# Side-chain replacements in a minibinder against a DUF721 protein

The binder covered a patch of β-strands and adjoining loops on a DUF721 domain-containing protein from the Parcubacteria group. Much of this surface was nonpolar, with methionine, tyrosine, alanine and leucine side chains bordered by a positively charged lysine and arginine.

Target sequence: MFNDIQSIFLKTIKRSGLGKRVEEAQVLESFNKVIDQLLPGDLRDKVRPMYFNQGSLAVASLSSFATDEIKAKESEIIKIINQELAGFVVKKFIYLT

Starting binder, a helical protein of 91 residues: SPAITAALEERMWALLEEFVELWFRNQALEDPRLERIGERLKRRLSRAKQRAFDAVQGGDYDGSRDGIQAMRRVVRRMRSVVEGGERRAAQ

A model of the two together, with the target as the first chain:
Amino acid sequence: MFNDIQSIFLKTIKRSGLGKRVEEAQVLESFNKVIDQLLPGDLRDKVRPMYFNQGSLAVASLSSFATDEIKAKESEIIKIINQELAGFVVKKFIYLT
Amino acid sequence: SPAITAALEERMWALLEEFVELWFRNQALEDPRLERIGERLKRRLSRAKQRAFDAVQGGDYDGSRDGIQAMRRVVRRMRSVVEGGERRAAQ
Repeated sequence: MFNDIQSIFLKTIKRSGLGKRVEEAQVLESFNKVIDQLLPGDLRDKVRPMYFNQGSLAVASLSSFATDEIKAKESEIIKIINQELAGFVVKKFIYLT
Repeated sequence: SPAITAALEERMWALLEEFVELWFRNQALEDPRLERIGERLKRRLSRAKQRAFDAVQGGDYDGSRDGIQAMRRVVRRMRSVVEGGERRAAQ
């Protein structure tokens, strides 16, 4: 009974396109969780995930050094995010700053 | 002052967030001319952001504010480009 309602709701989200907003929020949250684990505090505060669409995650930073650290770890970060989301969700980062 | 530094950095973040949203709206227009303009504006934003950040890290708060104003001008230009493109696409 309760599981049937949840199943119908999830199918409706996927069909209506609201799943893109939920997926983006999950990707951004997962990225922040991962960089909290992988980066020193002084660097992780200089990086933010900004936007996610169609496999691309836009990453901004205040510092070119922080950008370089994320680039060096990009594959590892993507693997962890996709493991948490149980799918091939994030394909690449886009560095817009 | 850590409080002043944090406030200036948050202003930089707000502008970066706005630009990124505009960047993806521009990409959705699929117009190569607007794409080239967006690339130029991205490079200008990146330079202004680096100047503002380097200034605040060196304690030059006025220099950081000048860099932030340069960032604002780029974001305004990008918004104009994107909104103009969206109006034409809707016609």

All structures and changes in binding described here were computed rather than measured.

## Trial 1: Glu9 to Pro

Glu9, in the binder's first helix, formed a salt bridge with target Lys46 and lay against Leu62. The predicted effect of replacing it with Pro was a large decrease in binding, and the starting design was retained. The variant could not be placed reliably on the target. Proline lacks both a charge and a backbone amide hydrogen, so it probably cost the salt bridge and disturbed the helix.

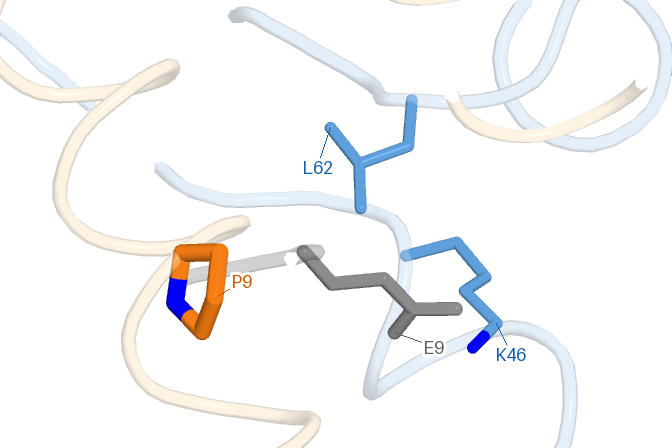
Glu9 to Pro, overlaid on the earlier pose, with the old side chain gray, the new one orange, and target Lys46 and Leu62 blue. In every panel, a dashed line is a polar contact in that particular model; the text follows the consensus of the predictions, so the two can differ.

## Trial 2: Glu10 to Ala, Trp23 to Ile, Phe24 to His and Phe53 to Lys

Binder Glu10 paired with target Arg48, Trp23 touched Leu96, and Phe24 covered Tyr51, Ala58, Ile94 and Leu96. Phe53, in the second helix, met target Lys46, Leu62 and Ser63. All told, the variant was predicted to bind far more weakly and was set aside. The binder shifted: His24 hydrogen-bonded to target Glu24, Ile23 grazed Tyr51, Lys53 kept only Leu62, and Ala10 had no stable partner. Losing a salt bridge and so much aromatic packing together probably explained the decline.

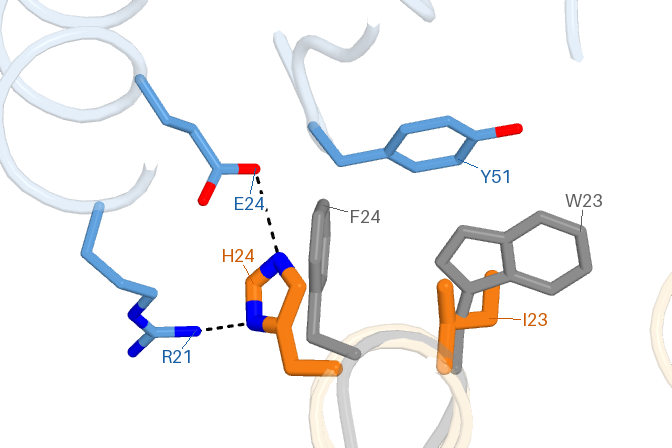
Phe24 to His and Trp23 to Ile near target Arg21, Glu24 and Tyr51, with the old binder overlaid on the new pose.

## Trial 3: Glu9 to Leu

Binder Glu9, the partner of target Lys46 and Leu62, was next replaced with Leu. Against the best design so far, the variant ranked far lower for predicted binding and was dropped. Again no reliable placement emerged. Since leucine suits helices, the lost negative charge was the likeliest cause common to both replacements.

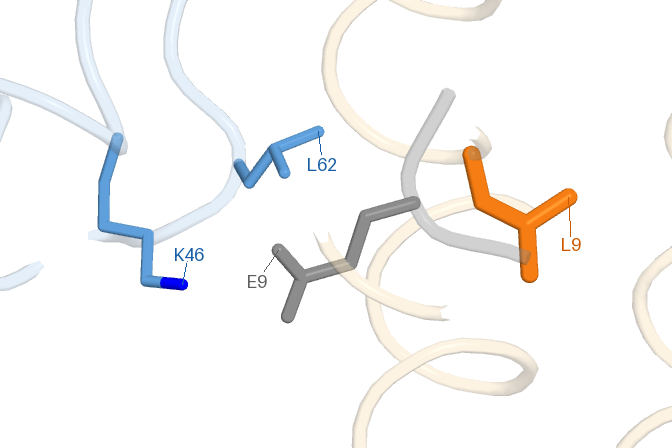
Glu9 to Leu, overlaid on the earlier pose beside target Lys46 and Leu62.

## Trial 4: Gln69 to Glu

Gln69, in the binder's third helix, made no lasting contact with the target. Predicted binding with Glu was about on par with that of the best design so far, and Gln stayed. Glu69 also lay outside the interface, where its charge presumably mattered little.

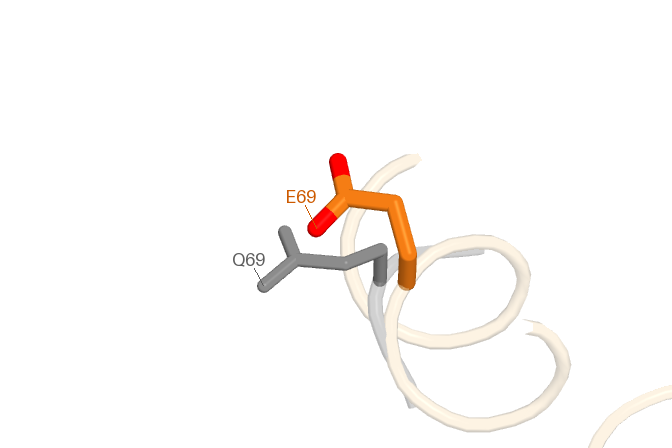
Gln69 to Glu, with no target residue near enough to draw.

## Trial 5: Glu10 to Pro and Glu17 to Asn

Both binder glutamates formed salt bridges with target Arg48, and Glu17 also touched Met50. With these replacements, the binder was expected to bind less strongly, so neither was kept. Asn17 still met Met50 and binder Lys49 gained contact with Thr97, but both bridges were gone. Lost charge pairing, helix strain from proline, or both could have been responsible.

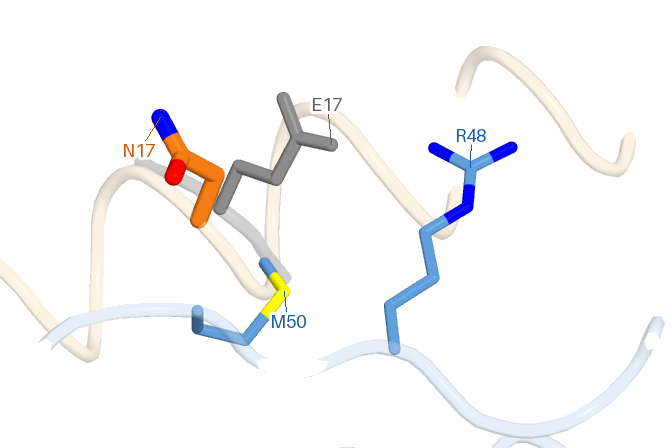
Glu17 to Asn beside target Arg48 and Met50.

## Trial 6: Phe24 to Met and Gln50 to Ser

Binder Phe24 rested on target Tyr51, Ala58, Ile94 and Leu96, while Gln50, in the second helix, brushed Leu62 and Ser64. By the model's reckoning, the variant was a stronger binder, and it became the best design so far. Met24 kept only Tyr51, which binder Val20 now also reached, and Ser50 made no stable contact. Flexible methionine may have let the helix settle more comfortably, but the contacts did not clearly explain the gain, and neither replacement was tested alone.

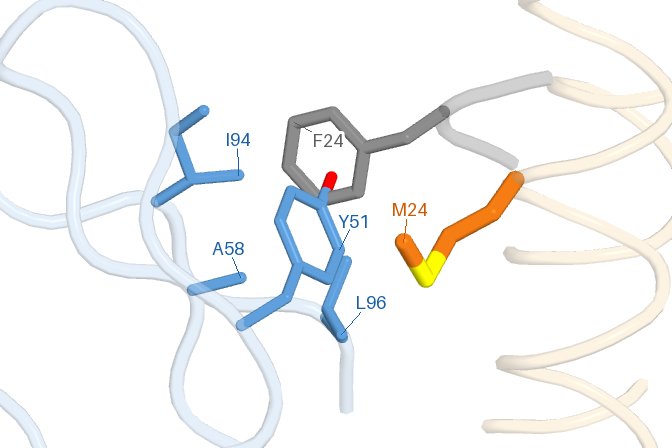
Phe24 to Met among target Tyr51, Ala58, Ile94 and Leu96.

## Trial 7: Trp13 to Phe

Trp13, in the binder's first helix, spanned target Lys46, Val47, Arg48, Met50, Ala60, Ser61 and Leu62. The computed change with Phe was a decrease in binding, so Trp stayed. The smaller ring no longer reached Ala60 or Ser61, and binder Glu17 lost its bridge to Arg48. New packing by binder Glu9 on Lys46 and Leu16 on Ala60 apparently did not compensate.

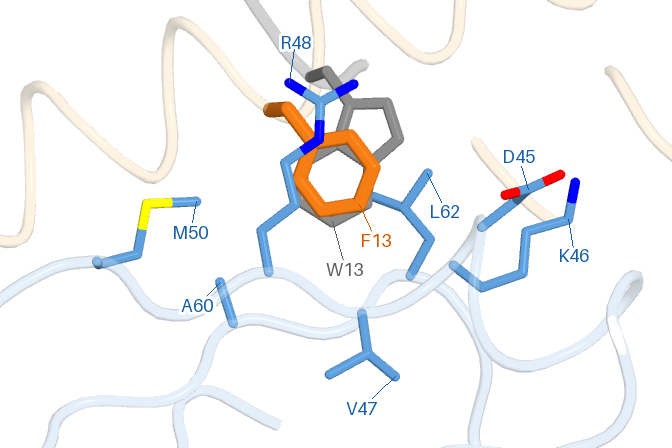
Trp13 to Phe with target residues including Lys46, Arg48, Met50, Ala60 and Leu62.

## Trial 8: Phe53 to Tyr

Binder Phe53 lay against target Lys46, Leu62 and Ser63. Overall, the Tyr variant was predicted to bind about as strongly and was not adopted. Its ring met the same residues, and the added hydroxyl seemed to contribute little.

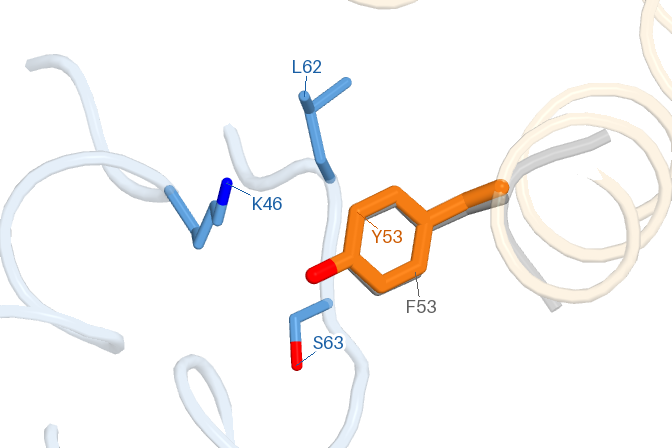
Phe53 to Tyr beside target Lys46, Leu62 and Ser63.

## Trial 9: Val20 to Ala

Val20, in the binder's first helix, touched target Met50, Tyr51 and Leu96. Compared with the best design so far, the Ala variant ranked higher for predicted binding and was carried forward. Ala20 kept Met50 and Tyr51, and binder Leu16 reached Ala60, although Lys49 lost its hydrogen bond to the target's Ser61 backbone. Alanine is smaller and more favorable to helices than β-branched valine, so it may have steadied the helix or eased its approach.

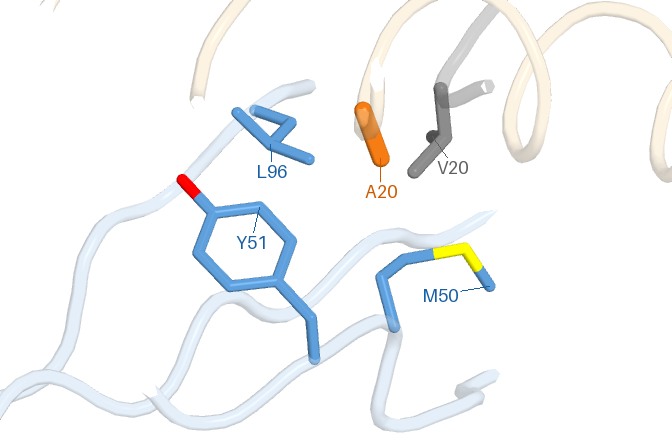
Val20 to Ala beside target Met50, Tyr51 and Leu96.

## Trial 10: Ala20 to Pro

The binder's new Ala20, resting on target Met50 and Tyr51, was replaced with Pro. Modelled binding was worse than that of the best design so far, and Ala remained. Pro20 regained Leu96, the Lys49 bond to Ser61 returned, and Leu16 left Ala60. This pattern resembled that of valine, supporting the inference that helix geometry mattered more here than extra contact.

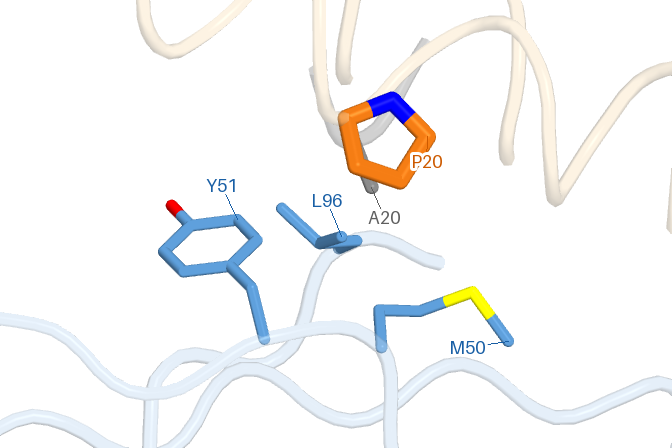
Ala20 to Pro beside target Met50, Tyr51 and Leu96.

## Trial 11: Glu9 to Met, Ala20 to Leu, Met24 to Asp and Phe53 to Met

Binder Glu9 and Phe53 both met target Lys46 and Leu62, Ala20 touched Met50 and Tyr51, and Met24 touched Tyr51. So altered, the binder was expected to bind less strongly, and the set was discarded. Met9 lay on Asp45 and Leu62 without a salt bridge, Leu20 met only Leu96, Asp24 had no stable partner, and Met53 lacked the old ring's contact with Ser63. Binder Trp13 gained a hydrogen bond to the Asp45 backbone, but the lost charge pair and Tyr51 packing probably outweighed it.

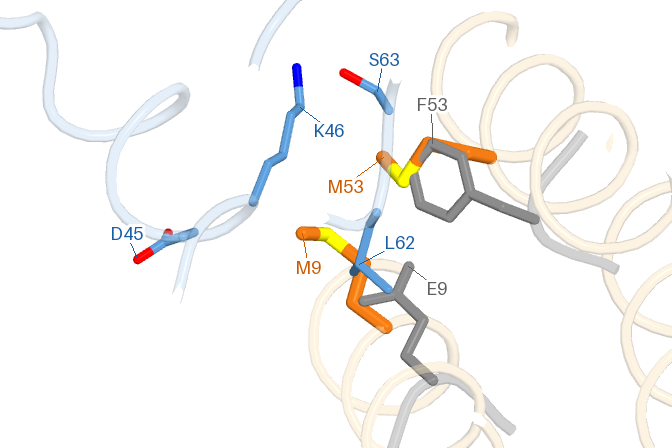
Phe53 to Met and Glu9 to Met near target Asp45, Lys46, Leu62 and Ser63.

## Trial 12: Glu10 to Pro and Ala20 to Tyr

Binder Glu10 paired with target Arg48, and Ala20 sat on Met50 and Tyr51. The model judged the variant a weaker binder than the best design so far, which was retained. Tyr20 additionally reached Ala58, Ala60 and Leu96 and hydrogen-bonded to Thr97. However, the Glu10 bridge vanished, binder Trp13 left Met50, and Leu16 left Ala60. The large ring may have displaced its neighbors, or proline may have masked a useful tyrosine.

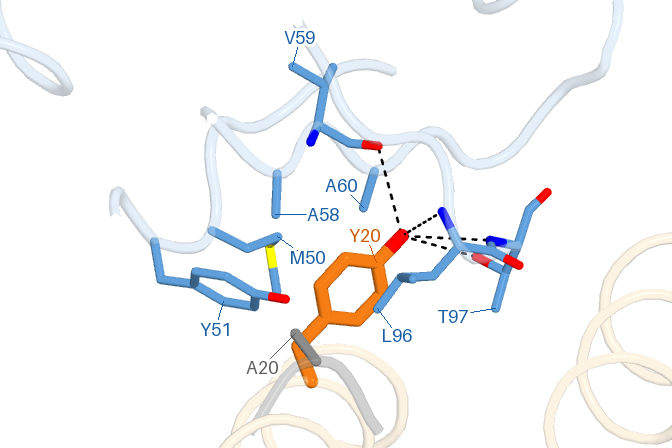
Ala20 to Tyr with target residues including Met50, Tyr51, Ala60, Leu96 and Thr97.

## Trial 13: Phe53 to Tyr

Binder Phe53, still against target Lys46, Leu62 and Ser63, was replaced again, now with Ala20 present. The predicted change in binding was negligible, and Phe stayed. Tyr53 kept the same partners, suggesting that either ring served this site.

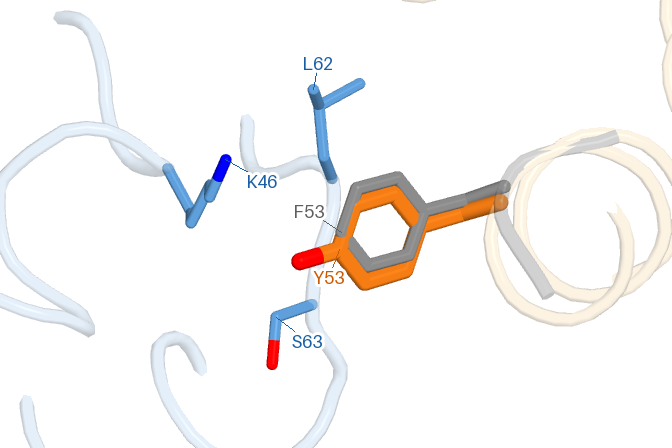
Phe53 to Tyr with target Lys46, Leu62 and Ser63.

## Trial 14: Leu16 to Phe

Leu16, in the binder's first helix, rested on target Ala60. On balance, the Phe variant was predicted to bind much as before and was not adopted. Phe16 added Leu62, Leu96 and Thr97, and binder Met24 reached Asn53. The contacts did not explain why this wider coverage brought no clear benefit.

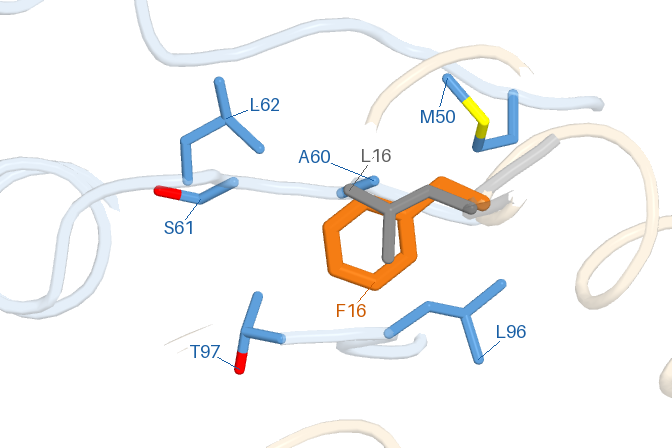
Leu16 to Phe with target residues including Ala60, Leu62, Leu96 and Thr97.

## Trial 15: Trp13 to Phe, Leu16 to Phe, Glu21 to Pro and Ser46 to Gly

Binder Trp13 covered its broad patch around target Arg48, Met50 and Leu62, and Leu16 touched Ala60. Glu21 had no stable partner, while Ser46, in the second helix, met target Thr97. Set against the best design so far, the variant ranked higher for predicted binding, and all four replacements were kept.

Phe13 gave up Met50 and Ser61, but Phe16 covered Met50, Ala60, Leu62, Leu96 and Thr97. Pro21 met Tyr51, and Gly46 only grazed Thr97. Binder Phe19 took over Leu96 from Trp23, and Met24 reached Asn53 and Ser56. Since neither new phenylalanine had helped alone, the smaller ring at 13 may have complemented the larger side chain at 16. Pro21 or Gly46 could also have contributed, as could Ala20, which was absent when Phe13 was first tried.

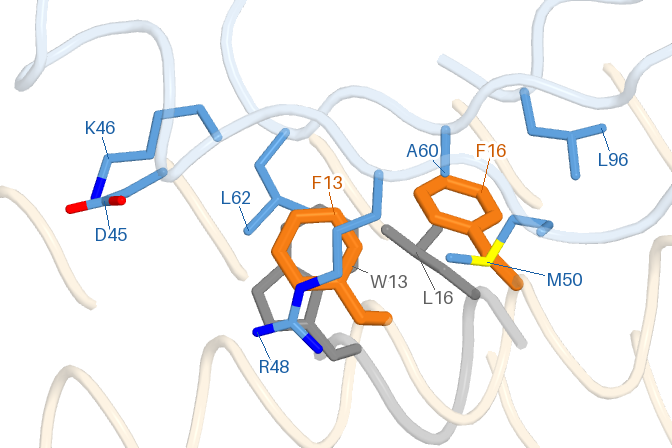
Trp13 to Phe and Leu16 to Phe with target residues including Arg48, Met50, Ala60, Leu62 and Leu96.

## Trial 16: Glu9 to Lys, Phe19 to Ile, Ala20 to Ser and Lys49 to Ala

Binder Glu9 paired with target Lys46, Phe19 touched Leu96, and Ala20 skimmed the surface around Tyr51. Lys49 lay on target Leu62 and Thr97 and hydrogen-bonded to the Leu62 backbone. Predicted binding was far worse than that of the best design so far, and the variant was rejected. The binder shifted, with Lys9 pairing with Asp45 and Ser20 touching Tyr51, while Ile19 lost contact and Ala49 scarcely reached Leu62. Charge reversal beside Lys46 and the missing backbone bond were plausible causes, though neither was isolated.

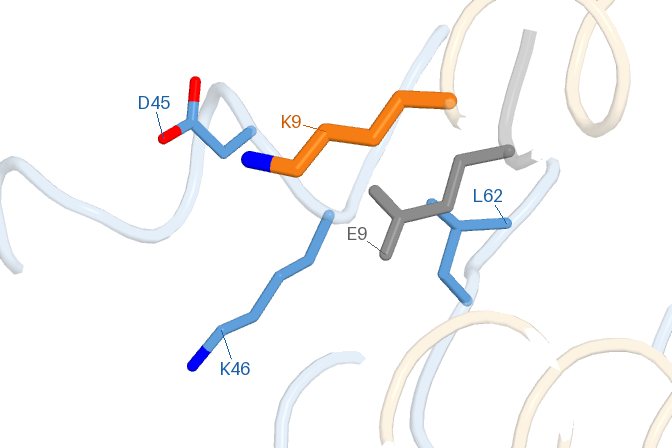
Glu9 to Lys near target Asp45, Lys46 and Leu62.

## The resulting design

The best design overall came from trial 15 and was predicted to bind far better than the start. It carried Trp13 to Phe, Leu16 to Phe, Val20 to Ala, Glu21 to Pro, Phe24 to Met, Ser46 to Gly and Gln50 to Ser.

Final sequence: SPAITAALEERMFALFEEFAPLWMRNQALEDPRLERIGERLKRRLGRAKSRAFDAVQGGDYDGSRDGIQAMRRVVRRMRSVVEGGERRAAQ

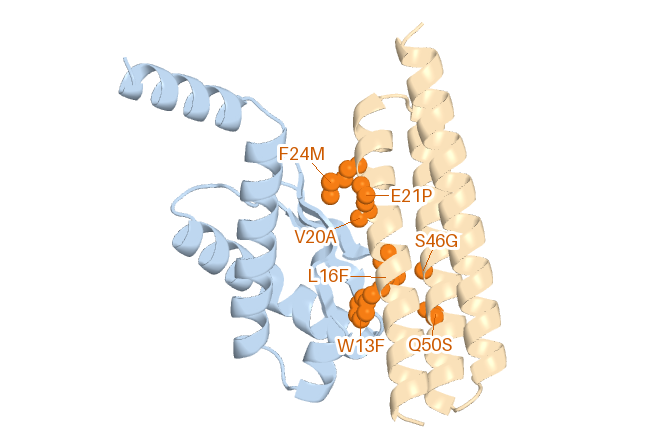
The final complex, with the target pale blue, the binder pale orange, and side chains that differ from the start as orange spheres.

## What this target wants from a binder

The predictions favored a nonpolar helical face with acidic residues at one end. Binder Glu9 paired with target Lys46, and every variant lacking it fared worse. Glu10 paired with Arg48, although its contribution was never tested alone.

At the center, the favored arrangement placed binder Phe13 and Phe16 together over target Met50, Ala60 and Leu62, with a small alanine at position 20. Binder Phe19, Pro21, Trp23 and Met24 extended the nonpolar cover across Tyr51, Ile94 and Leu96. From the second helix, Lys42 and Lys49 hydrogen-bonded to the target backbone at Tyr95 and Leu62, and position 53 accepted either Phe or Tyr.

The predictions disfavored removing the negative charge at position 9, placing proline at 9 or 20, and shrinking Trp13 on its own. Variants with proline at 10, or His or Asp at 24, also fared worse, though always alongside other replacements. Additional contacts alone were a poor guide to predicted binding, which appeared to depend on how well neighboring side chains fitted the surface together.